# Fitting a minibinder to Cas2

We begin with an 86-residue minibinder whose four-stranded sheet lay across a helix of its target, the CRISPR-associated endoribonuclease Cas2 from Fretibacterium.

Target sequence: MPGIVHVLAYDIHDDRRRRRMAKLMEGRATRVQESVFETCQTKKQVMELIRDSLPFLNPSEGDSLRAYRVCADCMRHFQTVGGERIDWESALILH

Starting binder: NLPKYVVILAILIGEDFNDVRYEVKKIQSEEELRKVLEEELKYFDGKTVDEAIEAIENDGEWFAENEDGMIILAFSYEKYLEKLNQ

Co-folded model of the target and the binder:
């Protein structure tokens, strides 16, 4: 089943919860910035990642998680200054 | 403060269903859960609110996909947290 590229970004105000979120994301996605990850997974897998992130978010402290779906054509237009761009186009072809 | 249940929806949208929208609904009571499921299961032929509630009570979660590719995951947050702590 083809994956769908998502950009996942969180803002978590407690150090312990932030480290727990980071560990979760490192197991399911690729870090591109301190609190920003990219993943190529099915919609069900992304739903499960959202589910598993919920214990680490405290809305009363302003914590949030954002998931942005990125179309395949849009991926060819990603630009970065600093760091490396993940080549999801090659990953999609191999799967 | 913590929800008792959570419902997550993945909905295909756009001209040719190439896009997906995720909705997360935090639910504080079984009464609220029933109301949410009554609305959402209109799009899931052959699925009932009672069946979903029963699965949540017995297994901690309930999952379905319809013919249009819409997906719903409903779960007991309390039971989910208990599993994480074991």
């Amino acid at each position: 089943m083809p994956g769908i590229v998502h950009v996942l970004a969180y803002d978590i105000h407690d150090d312990r919860r932030r480290r727990r979120m980071a560990k979760l994301m490192e197991g399911r996605a690729t870090r591109v910035q301190e609190s920003v990850f990219e993943t190529c997974q099915t919609k069900k897998q992304v739903m499960e990642l959202i589910r598993d992130s919920l214990p680490f978010l405290n809305p009363s402290e302003g914590d949030s998680l954002r998931a942005y779906r990125v179309c395949a054509d849009c991926m060819r237009h990603f630009q970065t200054v600093g760091g490396e761009r993940i080549d999801w186009e090659s990953a999609l072809i191999l799967h | 403060n913590l929800p008792k249940y959570v419902v997550i929806l993945a909905i295909l949208i756009g001209e040719d269903f190439n896009d997906v929208r995720y909705e997360v609904k935090k639910i504080q009571s079984e009464e609220e859960l029933r109301k949410v499921l009554e609305e959402e299961l209109k799009y899931f032929d052959g699925k009932t609110v009672d069946e979903a509630i029963e699965a949540i009570e017995n297994d901690g979660e309930w999952f379905a996909e319809n013919e249009d590719g819409m997906i719903i995951l409903a779960f007991s947050y309390e039971k989910y947290l208990e599993k994480l702590n074991q």

At the centre, binder Tyr22 nestled among target His6, Lys43, Val46, Met47 and Ile50. Around it, binder Glu61 and Glu65 formed salt bridges with target Arg51 and Lys43 respectively, and a binder loop reached target Arg69.

Every structure and outcome I describe was computed, and none was measured. Each round changed binder residues in the template, meaning the best design so far.

## Round 1

We start with isoleucine 71 to alanine and leucine 84 to lysine. The isoleucine rested against target Lys43 and Met47, and the leucine grazed target Pro55. When these went into the binder, predicted affinity rose sharply, and this became the template.

Ala71 kept only Met47, and Lys84 had no steady partner. Elsewhere, binder Ile8, Val24 and Leu73 gained target Ile50, Leu54 and Glu48 respectively. Perhaps the smaller side chain let the sheet settle closer, though neither change was tested alone.

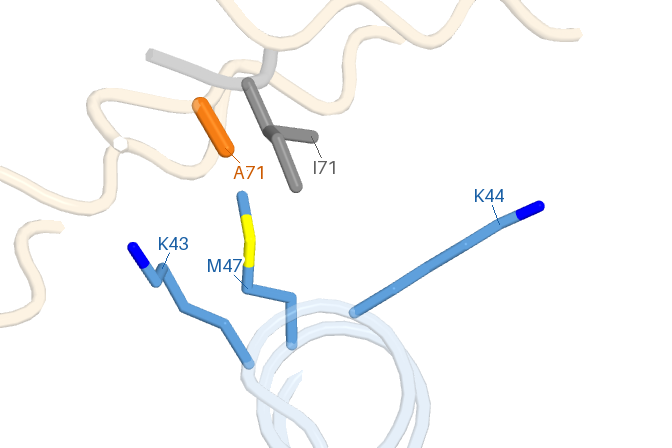
Isoleucine 71 to alanine, with the old side chain gray, the new one orange, and target Lys43, Lys44 and Met47 blue. Throughout, dashed lines are the polar contacts of just the one model drawn; some don't hold up in repeat predictions, and the text doesn't count them.

## Round 2

Here we examine leucine 73 to methionine and leucine 81 to glutamine. The first touched target Met47, Glu48 and Arg51, while the second brushed Pro55. Modelled binding was diminished.

Met73 kept the same partners, Gln81 had none, and binder Tyr80 stopped leaning on target Asp52. Leucine's compact, branched shape may suit position 73 better.

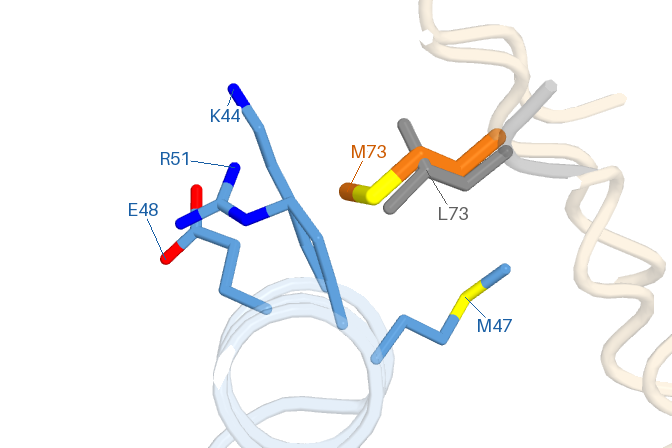
Leucine 73 to methionine, beside target Met47, Glu48 and Arg51.

## Round 3

Next came glutamate 39 to lysine and glutamate 57 to arginine, at helix positions without steady target contact. If I had to sum up the prediction in a word, it would be neutral.

Neither new residue engaged the target, which probably explains why reversing the charges mattered so little. The template stayed.

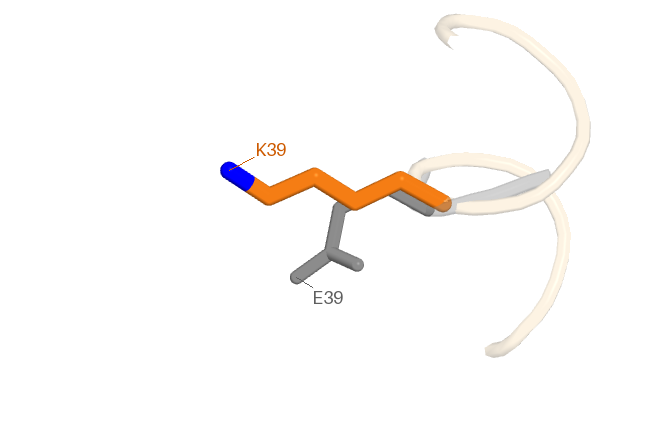
Glutamate 39 to lysine, with no target residue near enough to draw.

## Round 4

Glutamate 65 to arginine came with leucine 81 to proline. The glutamate paired with target Lys43, and the leucine skimmed target Pro55. For the modelled complex, this variant was strongly affinity-reducing.

It could not be placed reliably on the target. Arginine may have repelled Lys43, and proline may have disrupted the binder's last helix.

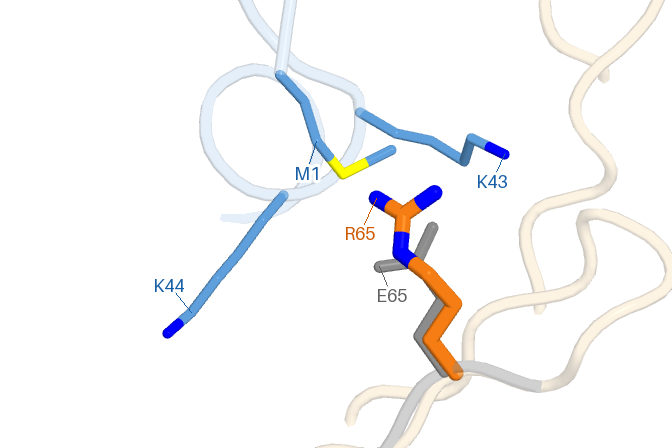
Glutamate 65 to arginine, overlaid on the earlier pose near target Lys43 and Lys44.

## Round 5

Consider phenylalanine 63 to aspartate and glycine 69 to tyrosine. The ring lay against target Lys44, and the glycine backbone hydrogen-bonded to target Lys43. The computed verdict: a large loss.

No convincing arrangement emerged. My guess is that aspartate gave up useful nonpolar surface, or that tyrosine could not fit where glycine had.

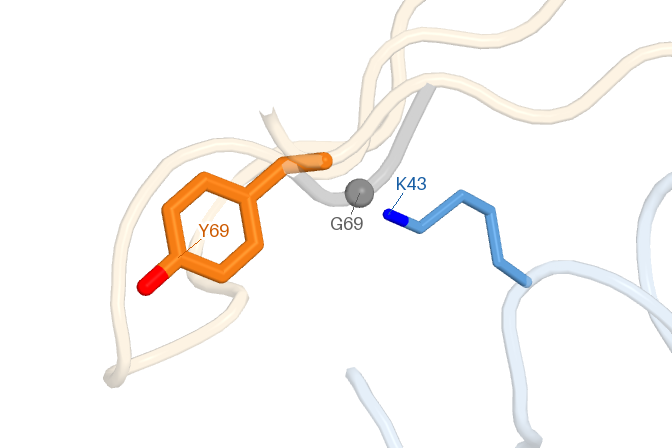
Glycine 69 to tyrosine, overlaid on the earlier pose near target Lys43.

## Round 6

In the loop, we have phenylalanine 17 to proline and asparagine 18 to aspartate. The phenylalanine had no steady partner, while the asparagine backbone hydrogen-bonded to target Arg69. The predicted consequence for complex formation was a gain, and both changes entered the template.

The Pro17 backbone hydrogen-bonded to target Lys43. Asp18 kept its backbone bond and added target Ile4, and binder Asp16 formed a salt bridge with Arg69. A stiffer, more acidic loop plausibly suited this basic patch.

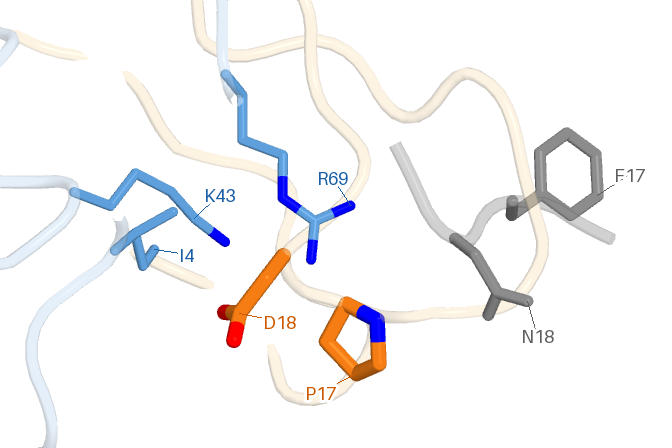
Phenylalanine 17 to proline and asparagine 18 to aspartate near target Ile4, Lys43 and Arg69, with the old binder overlaid on the new pose.

## Round 7

Now take isoleucine 8 to valine and leucine 9 to tyrosine. The isoleucine met target Met47, Ile50 and Arg51, and the leucine just reached Met47. When both went in, predicted affinity fell steeply.

The binding position became uncertain. Valine may have left a central gap, or the bulky tyrosine may have disturbed the binder's fold.

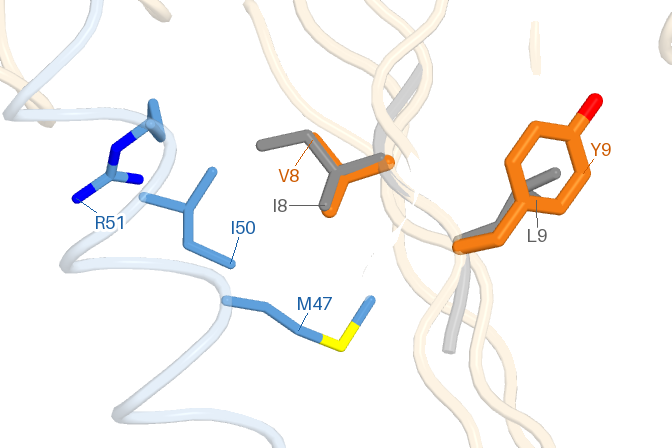
Isoleucine 8 to valine and leucine 9 to tyrosine, overlaid on the earlier pose near target Met47, Ile50 and Arg51.

## Round 8

Here the changes were phenylalanine 63 to tyrosine, against target Lys44, and leucine 73 to threonine, against target Met47, Glu48 and Arg51. Computed binding was weakened by them.

Tyr63 added Met47, but Thr73 let go of Glu48 and Arg51. The shorter, more polar threonine probably covered too little of the helix.

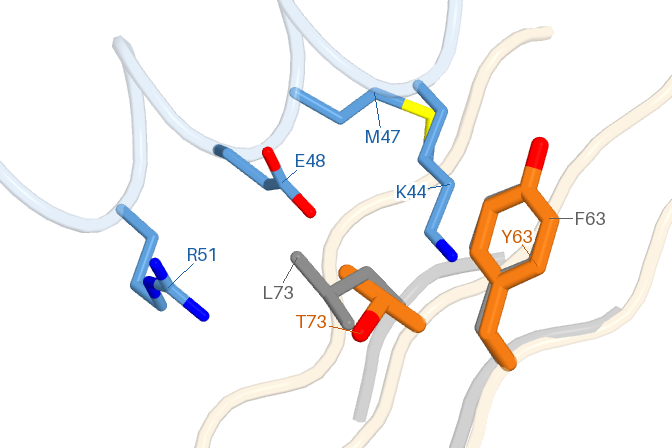
Leucine 73 to threonine and phenylalanine 63 to tyrosine, with target Lys44, Met47, Glu48 and Arg51.

## Round 9

Tyrosine 22 to phenylalanine accompanied phenylalanine 63 to tryptophan. Tyr22 hydrogen-bonded to target His6 and touched Val46, Met47 and Ile50, while Phe63 met target Lys44. In a word, the prediction was neutral, so the template stood.

Phe22 kept its neighbours without the hydrogen bond, and Trp63 added Met47. This suggests that the ring at 22 mattered more than its hydroxyl.

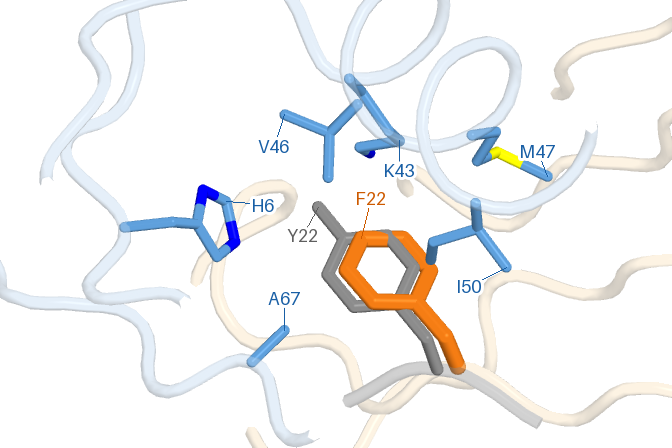
Tyrosine 22 to phenylalanine, among target His6, Val46, Met47 and Ile50.

## Round 10

Phenylalanine 63 to tryptophan returned, with lysine 84 to histidine. The ring bordered target Lys44, and the lysine now grazed target Asp52, Pro55 and Phe56. In the modelled complex, the variant was affinity-neutral, and it was not kept.

Trp63 again added target Met47, and His84 made no lasting contact. The larger ring was apparently tolerated without benefit.

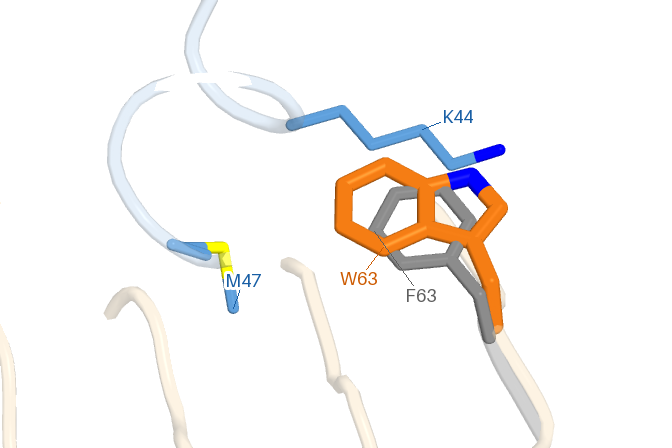
Phenylalanine 63 to tryptophan, beside target Lys44 and Met47.

## Round 11

Consider valine 20 to alanine and phenylalanine 63 to histidine, at positions touching target Lys43 and Lys44 respectively. The predicted verdict: a loss.

Ala20 only skimmed target Lys43 and Arg69, His63 kept Lys44, and binder Ala10 lost target Met47. Thinner nonpolar cover over the lysines' carbon chains may be the reason.

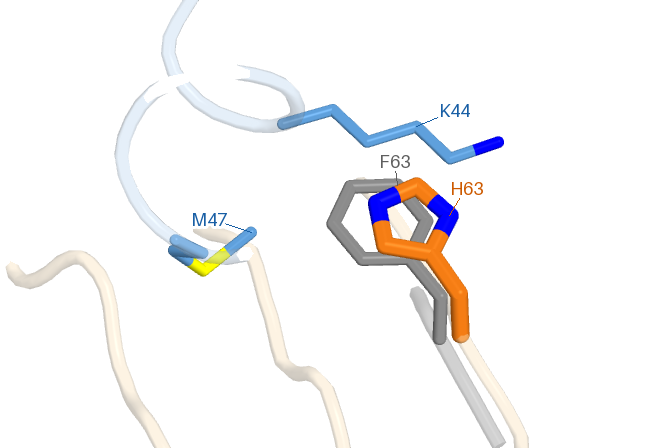
Phenylalanine 63 to histidine, beside target Lys44 and Met47.

## Round 12

Next were tyrosine 22 to tryptophan and leucine 73 to alanine. The tyrosine occupied the pocket beside target His6, and the leucine spanned target Met47, Glu48 and Arg51. The expected consequence for binding was a loss.

Trp22 still hydrogen-bonded to His6 but traded target Ile50 for Lys43, and Ala73 retained only Met47. Crowding at 22, a gap at 73, or both could explain it.

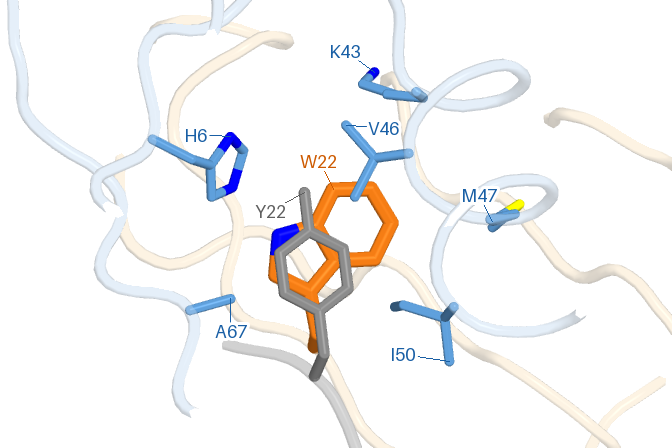
Tyrosine 22 to tryptophan, among target His6, Lys43, Met47 and Ile50.

## Round 13

Alanine 10 to lysine came with glutamate 65 to leucine. The alanine sat against target Lys43 and Met47, and the glutamate paired with that lysine. With these in the binder, predicted affinity dropped sharply.

No dependable pose remained. Adding a bulky positive residue near Lys43 while removing its acidic partner was probably unfavourable.

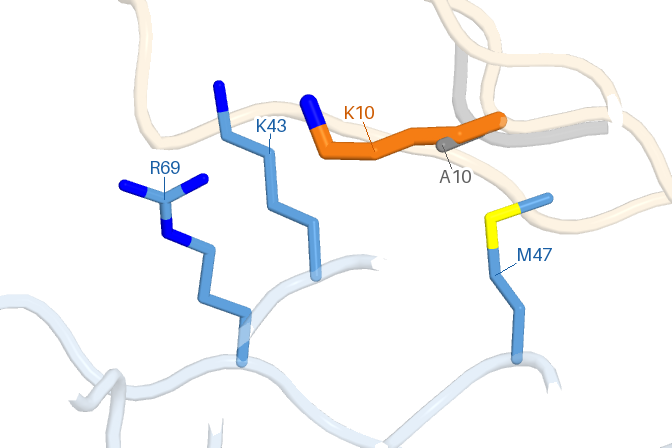
Alanine 10 to lysine, near target Lys43, Met47 and Arg69.

## Round 14

Here we examine aspartate 18 to glutamine and glutamate 65 to asparagine. The aspartate contacted target Ile4 and Arg69, and the glutamate bridged to target Lys43. Modelled binding was reduced.

Gln18 preserved the loop contacts, but Asn65 lost the salt bridge. Removing negative charge likely weakened attraction to this basic region.

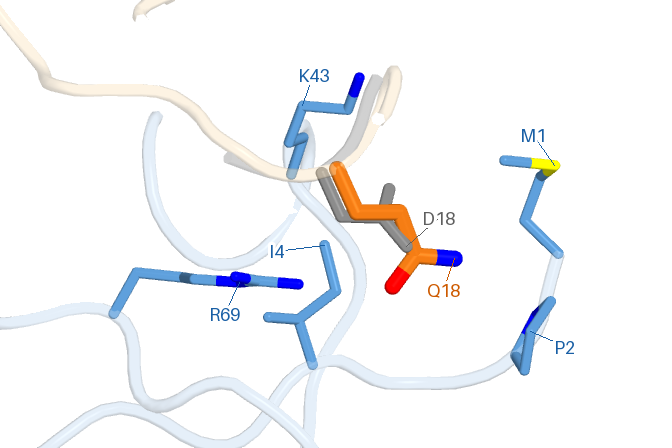
Aspartate 18 to glutamine, near target Ile4, Lys43 and Arg69.

## Round 15

Phenylalanine 63 to isoleucine and glutamate 65 to alanine altered the partners of target Lys44 and Lys43 respectively. My word for this prediction would be worse.

Ile63 still reached Lys44, but Ala65 had no partner, and binder Ala10 lost target Lys43 and Met47. The missing salt bridge was again a suspect.

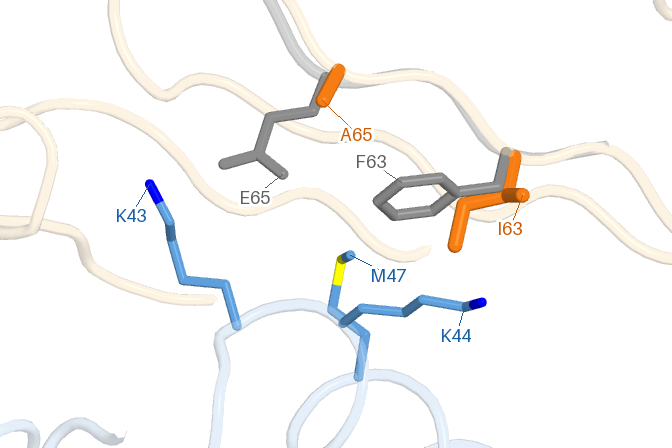
Phenylalanine 63 to isoleucine and glutamate 65 to alanine, with target Lys43, Lys44 and Met47.

## Round 16

Now take tyrosine 22 to glutamate and leucine 81 to glycine. The tyrosine filled the pocket by target His6, and the leucine brushed target Pro55. For the computed complex, this pair was strongly affinity-reducing.

Neither replacement held a contact, and binder Asp16 and Asp18 lost their bonds to target Arg69. A charge probably suited that largely nonpolar pocket poorly, and glycine may have loosened the binder's helix.

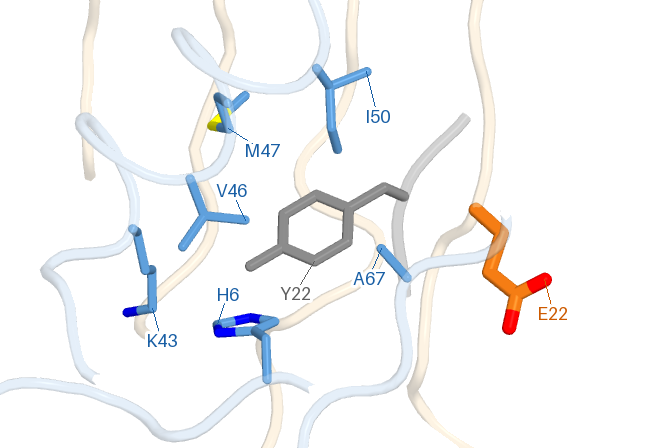
Tyrosine 22 to glutamate, with target His6, Val46, Met47 and Ile50.

## Round 17

Consider valine 24 to tyrosine and phenylalanine 63 to methionine, at positions resting on target Leu54 and Lys44 respectively. The modelled verdict: a large loss.

Tyr24 scarcely reached Leu54, Met63 kept Lys44, and binder Ala10 lost target Met47. Tyrosine may have been too bulky, though the contacts do not fully explain so large a drop.

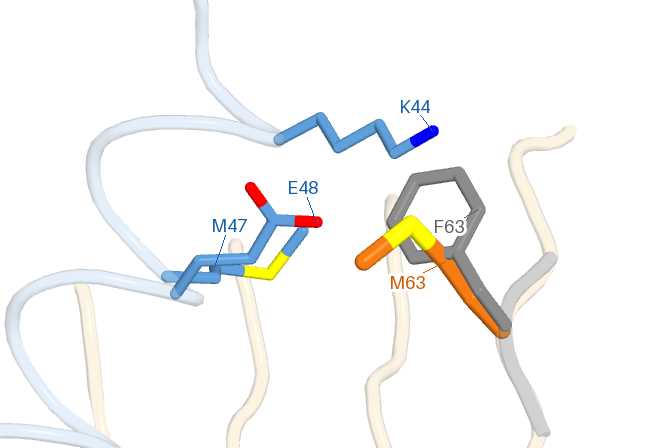
Phenylalanine 63 to methionine, beside target Lys44, Met47 and Glu48.

## Round 18

Tyrosine 22 to aspartate came with phenylalanine 75 to tryptophan. The tyrosine sat in its pocket by target His6, and the phenylalanine lay along target Arg51. The predicted consequence for complex formation was a large loss.

The variant had no trustworthy pose. Again an acid probably could not replace the ring, although the tryptophan may have contributed.

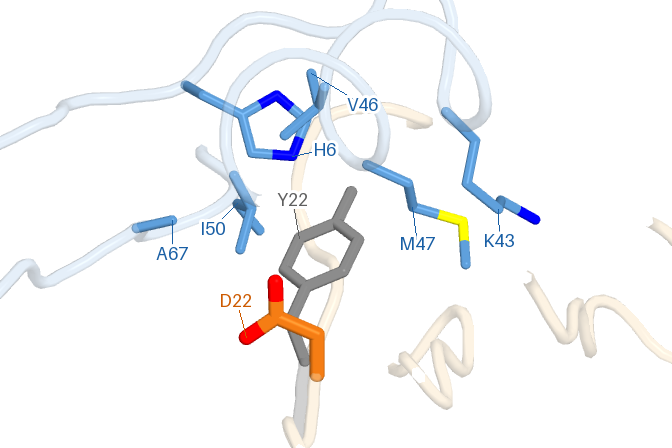
Tyrosine 22 to aspartate, overlaid on the earlier pose near target His6, Val46, Met47 and Ile50.

## What this target wants

The best design came from round 6 and was predicted to bind far better than the start. It carried isoleucine 71 to alanine, leucine 84 to lysine, phenylalanine 17 to proline and asparagine 18 to aspartate.

Final binder: NLPKYVVILAILIGEDPDDVRYEVKKIQSEEELRKVLEEELKYFDGKTVDEAIEAIENDGEWFAENEDGMAILAFSYEKYLEKKNQ

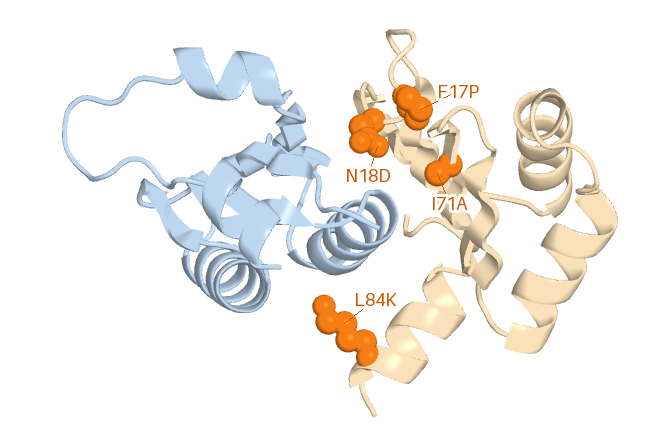
The final complex, with the target pale blue, the binder pale orange and the changed side chains as orange spheres.

Because changes came in pairs, lessons about single positions remain inferences. The predictions favoured a close-fitting nonpolar sheet over target Met47, Ile50 and Leu54. On the binder, that meant tyrosine or phenylalanine at 22, isoleucine at 8, leucine at 73, valine at 20 and 24, small alanines at 10 and 71, and phenylalanine or tryptophan at 63.

Around that core, they favoured acidic partners for target Lys43, Arg51 and Arg69, supplied by binder Glu65, Glu61 and an aspartate-rich loop containing Pro17. They disfavoured variants that put an acid at 22, shortened 73, removed the charge at 65, or added bulk at 10, 24 or 69.